The target is a DUF4926 domain-containing protein from Cyanophyceae, possibly just one domain of it. The starting binder is an antibody Fv.

Target: MNETIKLLDVVALTEDLPEVNLYRGQVGTIVEILAGGKAFEVEFCDPSGRTYESLGLQPEQFIVLYFAPVSRAYSSFQVNEPR

Starting design: VH: QVQLVESGGGLVQPGGSLRLSCAASGLTVRSNYMNWVRQAPGKGLEWVSVIQTDGDTNYADSVKGRFTISRHNSKNTLYLEMNSLRPEDTAVYYCARRLAIVPIGMSVWGQGTTVTVSS VL: DIQLTQSPSSLSASVGDRVTITCQASQDISDNLNWYQQKPGKAPKLLIYDADYLRTGVPSRFSASGSGTDFTFTISSLQPEDIATYYCQHDDSSDSGIATFGGGTKVEIK

Backbone model:
Amino acid sequence: MNETIKLLDVVALTEDLPEVNLYRGQVGTIVEILAGGKAFEVEFCDPSGRTYESLGLQPEQFIVLYFAPVSRAYSSFQVNEPR
Amino acid sequence: QVQLVESGGGLVQPGGSLRLSCAASGLTVRSNYMNWVRQAPGKGLEWVSVIQTDGDTNYADSVKGRFTISRHNSKNTLYLEMNSLRPEDTAVYYCARRLAIVPIGMSVWGQGTTVTVSS
Amino acid sequence: DIQLTQSPSSLSASVGDRVTITCQASQDISDNLNWYQQKPGKAPKLLIYDADYLRTGVPSRFSASGSGTDFTFTISSLQPEDIATYYCQHDDSSDSGIATFGGGTKVEIK
């Protein structure tokens, strides 16, 4: 899926970060776009909306979550299969 | 909300010592570059010290050898131990967070604690 | 050691005026320069990072430009709430965490 990560995107960690007590699957929100889109500040909030952690993450450390159905562009790449 | 709260300021005589604290909530002190920045009355901002994520420290020349930055990770608290204080150390002391991932300035600041060094 | 020289040290302007502040670095620092606003009695607030990126929530009348040694901060139409002292600041490019502030520019309304 080719989508630009943007402010207020909801994301989930794809790895554990035990030194900040965060684990794979925990959900956060993009609050700043940094280094021209190479890094992001992500806030993690409890159910009452209180921030319990805020840190910089690389895009490889999270996945963007989609709550509504999305339209996907079909890839136009053709692969030559050996026969 | 991300918050930094300084404490420990006060009146101290020249040659005295003082320890400042900065309690953090909504961020982890160990996972950020944590800074002390001071501002003398009517003067500009002066960077004082930083502690990096790996524990390495740096100091402004004006405080080197007299001030020590440290942190307590389980208390999520930053410290500045100030020794051999001089009247020119009189200032409001801010703690400030720079994100560790990129050098983009100090994005979170406390409201400061006042240190007065006077007879 | 990097030194930052801000000009002017103070200025007075009318509401609606365009205000320009400069910051000159003693050597090439690429785009590694940030701008802060400090209102009287308050902590500084980061407005602009990496020479020209507005932080989220900062009004669009604020802008900045520059690279290398010469940097400019502009308020396109000065508002009463923009009365403050403005600072440029450089983070050491070796990622040591060492920081340098300019001397500040006090902006007042005529």

Numbering runs sequentially along each chain. Binder residues are marked VH or VL, and unmarked residues are the target's. All structures and binding effects here are computed, not measured, and may be mistaken.

In CDR-H1, VH G26 forms a backbone hydrogen bond with strand residue S54, while VH T28 rests on V20 and hydrogen-bonds to E53. In CDR-H3, VH R97 makes a salt bridge with E41, and VH L99, I101, V102 and I104 cover a patch that includes L34, A39 and G56. VL Y49 contacts I33 and L34, and VL R55 and T56 engage E32. This design is the current lead as the trials begin.

Is the variant with VH G26A and S31V predicted to bind less well than the current lead?

Result: No, it is predicted to bind better, and both mutations are carried forward. VH A26 keeps the backbone bond to S54 and adds a methyl against T51 and Y52. VH V31 packs against V20, which serine only grazed. Either nonpolar gain could explain the improvement.

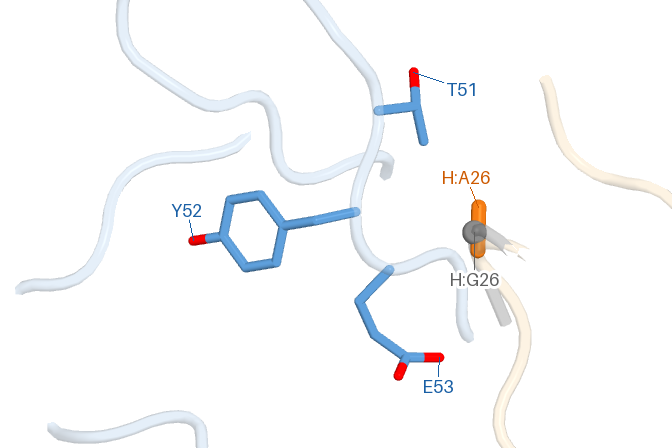
VH G26A beside target T51, Y52 and E53, with the old side chain gray, the new one orange and target residues blue. In every panel, a dashed line is a polar contact in that particular model; some don't hold up in repeat predictions, and the text doesn't count them.

Would ordering VH T28I and R97L with VL Y49Q give a better predicted binder?

Result: No, a far worse one, with no reliable pose. The mutations remove the VH T28 hydroxyl near E53, the charge paired with E41, and the VL Y49 ring on L34. Their effects cannot be separated.

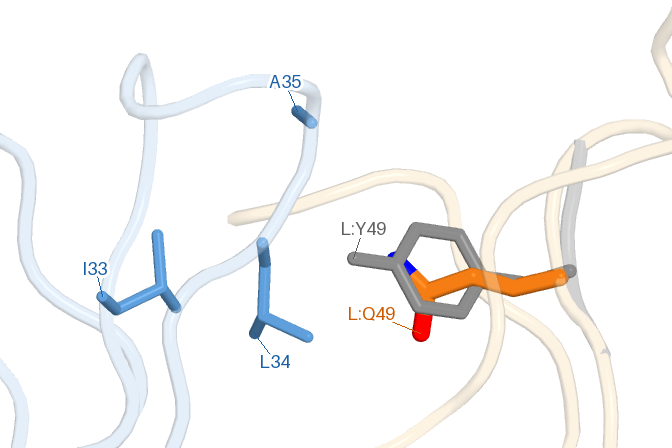
VL Y49Q, overlaid on the current lead's pose, near target I33, L34 and A35.

Do VH L27F and T28P with VL T56L strengthen the modelled hold on the target?

Result: No, predicted binding gets far weaker, and the placement is uncertain. Proline lacks both the backbone NH and the hydroxyl of VH T28, plausibly costing the bonds to E53. VH L27 only brushes E53 and S54, and VL T56 rests on L7 in the current lead.

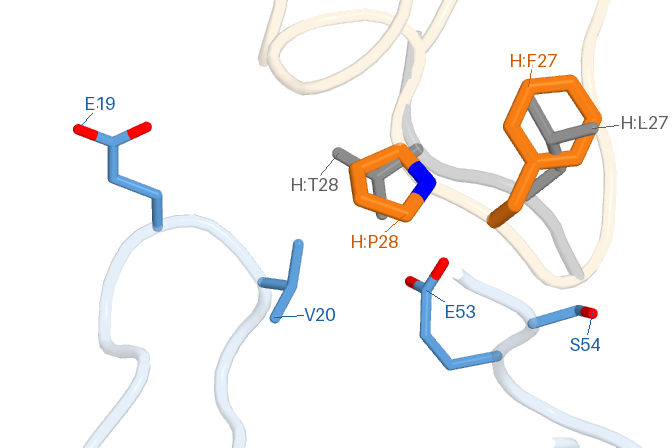
VH T28P and L27F, overlaid on the current lead's pose, near target E19, V20, E53 and S54.

Is the variant with VH T28S and I101L plus VL T56R expected to bind less well than the current lead?

Result: Yes, far less well, and it cannot be docked with confidence. Serine keeps a hydroxyl but lacks threonine's methyl, which may matter against V20. Leucine reshapes the VH I101 contact with A39, G56 and L57, and arginine puts a long, charged side chain by L7.

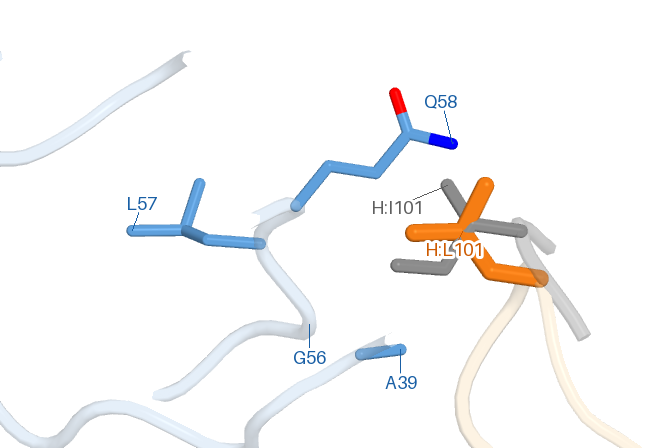
VH I101L near target A39, G56, L57 and Q58.

Would ordering VL Y53R and R55S give a better predicted binder?

Result: No, a far worse one, without a dependable pose. In CDR-L2, VL Y53 lies against G36 and VL R55 pairs with E32. Losing the ring, the salt bridge or both may be responsible.

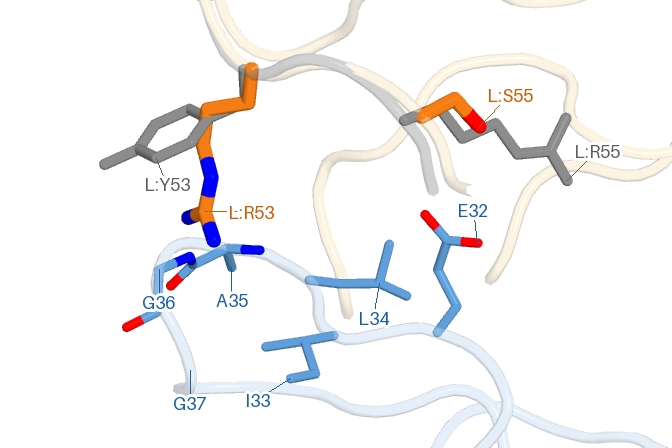
VL R55S and Y53R, overlaid on the current lead's pose, along target E32 to G37.

Do VH T28Y and VL T56N strengthen the modelled hold?

Result: No, predicted binding weakens greatly, and no convincing pose emerges. Tyrosine may be too large for the place VH T28 fills by V20 and E53, though the more polar asparagine beside L7 could also contribute.

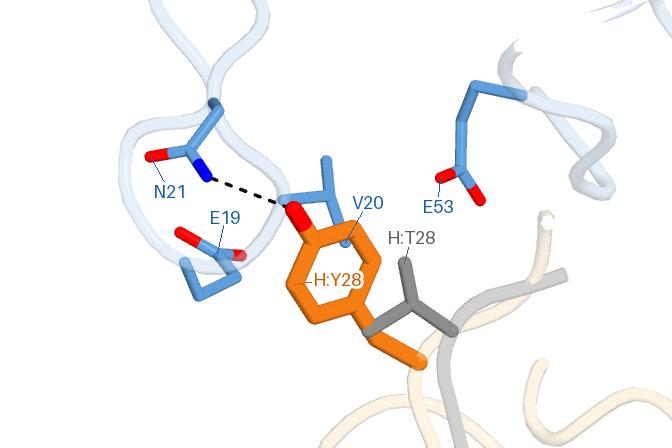
VH T28Y near target E19, V20, N21 and E53.

Is the variant with VH L27H and R30Y predicted to bind less well than the current lead?

Result: Yes, far less well, with its position unresolved. VH R30 lies against acidic E19, so tyrosine may forfeit a favorable charge. VH L27 has little target contact, and any effect there might come through the shape of CDR-H1.

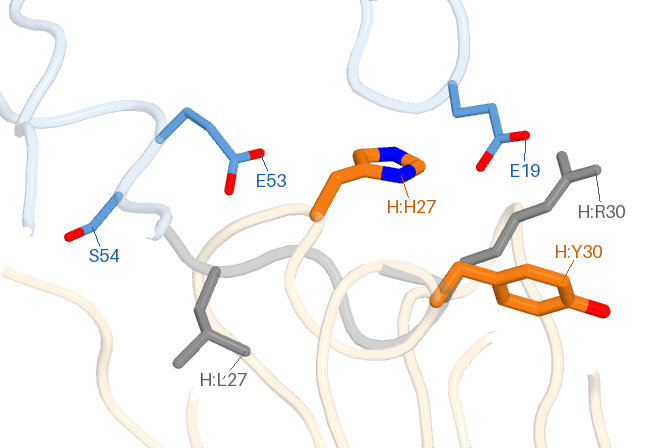
VH L27H and R30Y, overlaid on the current lead's pose, near target E19, E53 and S54.

Would ordering VH A26G and I101V give a better predicted binder?

Result: No, a far worse one. Glycine keeps the S54 bond but loses the packing on T51 and Y52. VH V101 touches G56 but no longer reaches A39 or L57. Both sites lose contact, so neither can be blamed alone.

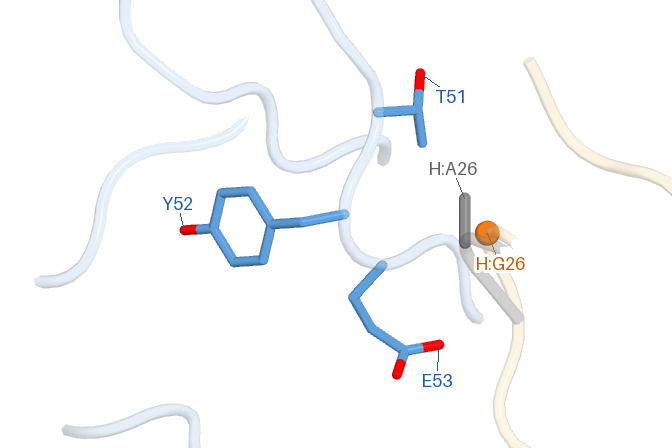
VH A26G beside target T51, Y52 and E53.

Do VH R30K and I101A strengthen the modelled hold?

Result: No, predicted binding gets weaker. Lysine keeps the charge but only skims E19. Alanine gives up A39, G56 and L57 and merely brushes Q58, suggesting it is too small. A new contact between VH I104 and L34 evidently does not compensate.

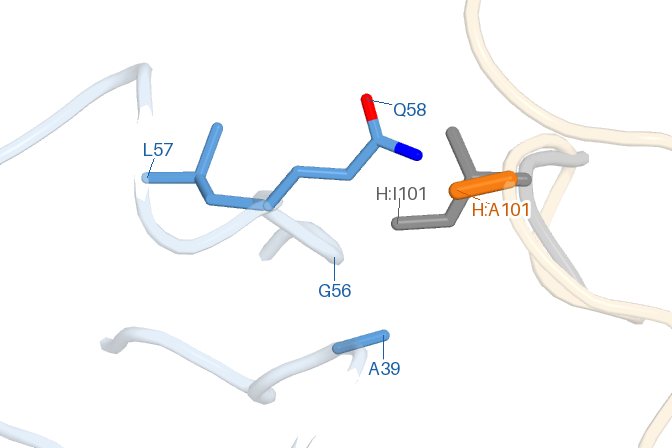
VH I101A near target A39, G56, L57 and Q58.

Is the variant with VH T28D plus VL Y49N and R55E expected to bind less well than the current lead?

Result: Yes, far less well, and its pose is unreliable. Aspartate lands by E53, and glutamate replaces the salt-bridge partner of E32, so charge repulsion is a likely cause. The part played by losing the VL Y49 ring is unclear.

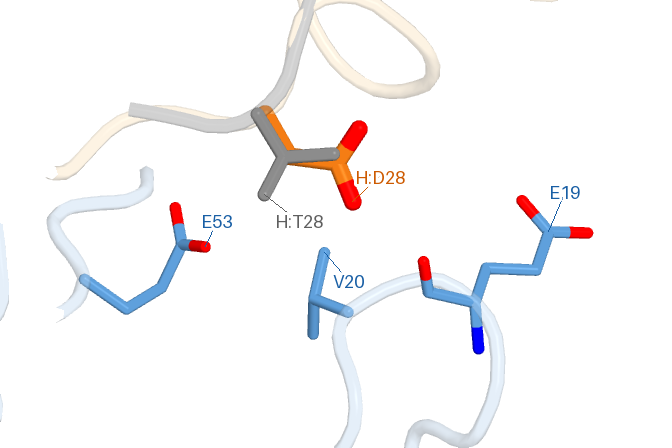
VH T28D, overlaid on the current lead's pose, near target E19, V20 and E53.

Would ordering VH V31P and I104L give a better predicted binder?

Result: No, a far worse one that cannot be placed reliably. Proline replaces the valine on V20 and may distort CDR-H1. VH I104 makes only marginal contact with L34, so the contacts say little about leucine there.

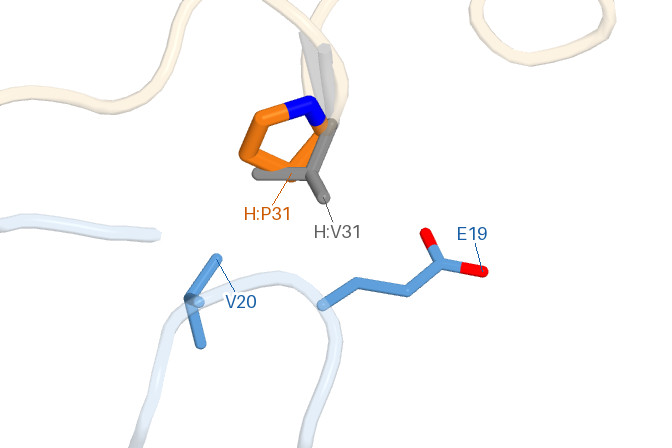
VH V31P, overlaid on the current lead's pose, near target E19 and V20.

Do VH A26T and R30F strengthen the modelled hold?

Result: No, predicted binding gets far weaker, leaving the pose in doubt. Threonine may crowd T51 and Y52 and strain the S54 backbone bond, while phenylalanine removes the positive charge beside E19.

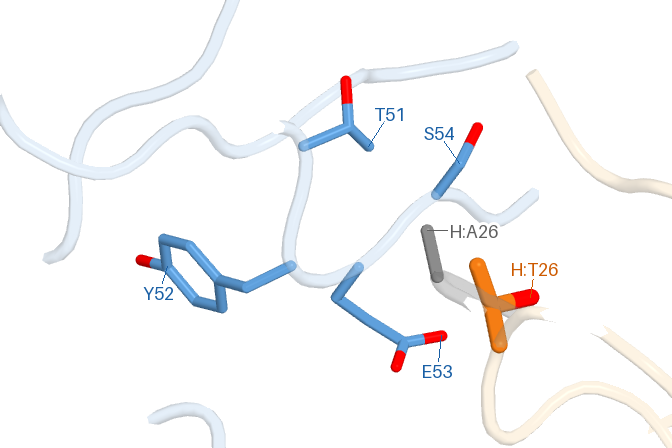
VH A26T near target T51, Y52, E53 and S54.

Is the variant with VH L99V and I101V plus VL R55K predicted to bind less well than the current lead?

Result: No, it is predicted to bind better, and all three mutations are kept. VH V99 touches L34 as well as G56. VH V101 keeps A39 and G56 and trades L57 for Q58. VH V102 and I104 now pack against L34, suggesting that smaller side chains let CDR-H3 settle closer. VL K55 scarcely reaches E32, but VL Y49 gains a hydrogen bond to it. VH I101V fared poorly alongside VH A26G, so its effect may depend on the other mutations.

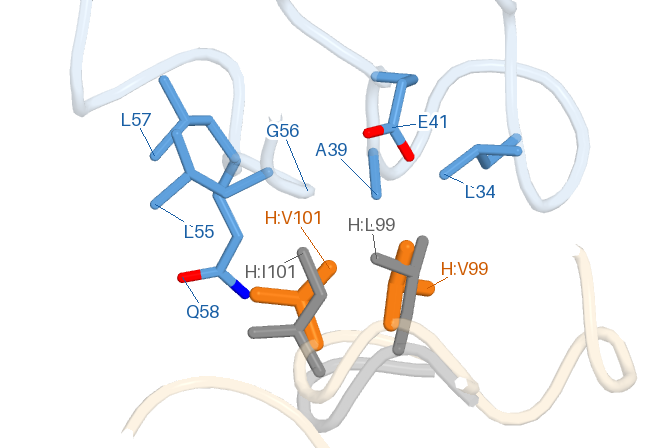
VH I101V and L99V near target L34, A39, E41 and L55 to Q58.

Would ordering VH I104V and VL Y49N give a better predicted binder?

Result: Yes, a better one, and it becomes the current lead. VH V104 touches both L34 and A35. At framework position VL 49, asparagine gives up tyrosine's hydrogen bonds to E32 and I33 and its packing on L34, and only grazes A35. Meanwhile VL K55 forms a salt bridge with E32, perhaps because removing the ring makes room.

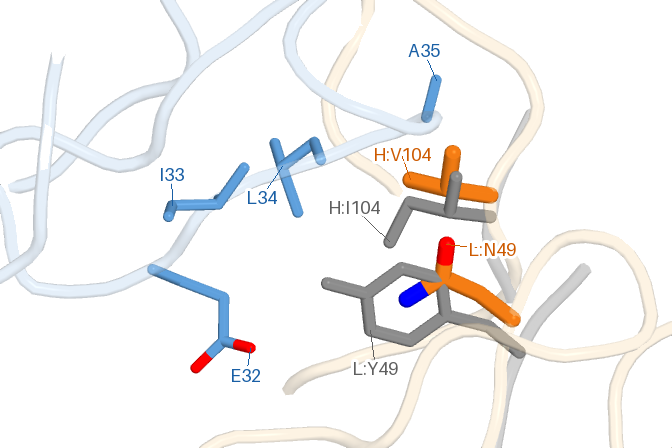
VL Y49N and VH I104V along target E32 to A35.

Do VH V99K and V104Y with VL D50F strengthen the modelled hold?

Result: No, predicted binding gets far weaker, with no trustworthy pose. Lysine brings a charge to the nonpolar L34 and G56 patch. Tyrosine adds bulk at L34 and A35, as does phenylalanine where VL D50 just brushes A35. Crowding or a buried charge could explain the loss.

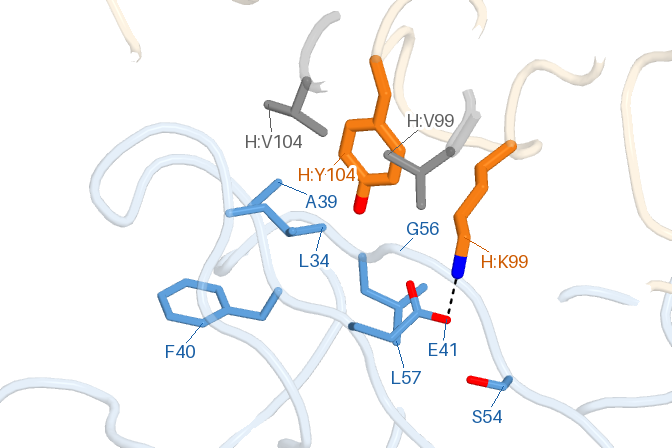
VH V99K and V104Y near target L34, A39 to E41, S54, G56 and L57.

Is the variant with VH D56S and VL D91F expected to bind less well than the current lead?

Result: No, it is expected to bind about as well, and the current lead stays. Neither position, in CDR-H2 and CDR-L3 respectively, steadily touches the target before or after. VL K55 loses some packing against E32, with little apparent effect.

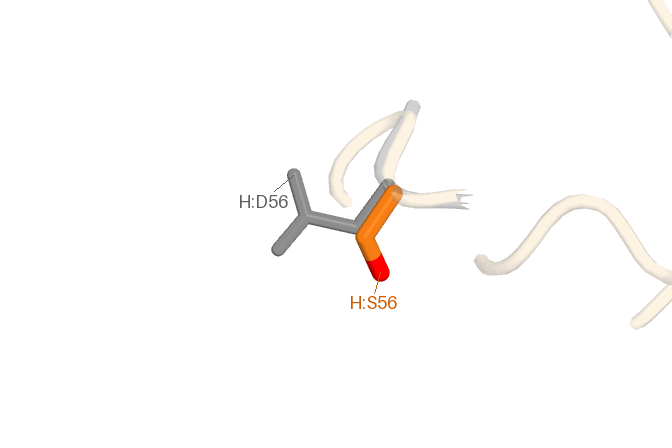
VH D56S, with no target residue close enough to draw.

The best design overall carries VH G26A, S31V, L99V, I101V and I104V, with VL Y49N and R55K. It is predicted to bind far better than the start, and its interface is modelled with confidence.

Final design: VH: QVQLVESGGGLVQPGGSLRLSCAASALTVRVNYMNWVRQAPGKGLEWVSVIQTDGDTNYADSVKGRFTISRHNSKNTLYLEMNSLRPEDTAVYYCARRVAVVPVGMSVWGQGTTVTVSS VL: DIQLTQSPSSLSASVGDRVTITCQASQDISDNLNWYQQKPGKAPKLLINDADYLKTGVPSRFSASGSGTDFTFTISSLQPEDIATYYCQHDDSSDSGIATFGGGTKVEIK

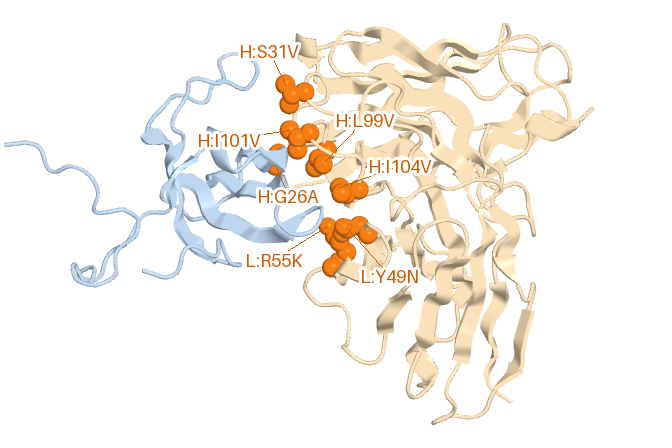
The final complex, with the target pale blue, the binder pale orange and side chains that differ from the start as orange spheres.

Every trial combined mutations, so the lessons for single positions are inferences. In CDR-H1, the predictions favor alanine at VH 26, pairing with the S54 backbone and touching T51 and Y52. They favor threonine at VH 28, bonded to E53, and valine at VH 31 against V20. In CDR-H3 they favor compact valines at VH 99, 101, 102 and 104 over L34, A35, A39, G56 and Q58. They also favor keeping positive partners for the target's glutamates: VH R97 for E41, VL K55 for E32 and probably VH R30 near E19. VL Y53 on G36 and VL T56, hydrogen-bonded to E32, complete the light chain's contribution.

The predictions argue against replacing VH T28, putting prolines or extra rings in CDR-H1, and placing acids opposite E32 or E53. On the patch under CDR-H3, they disfavor added bulk or charge, as well as trimming VH 101 down to alanine.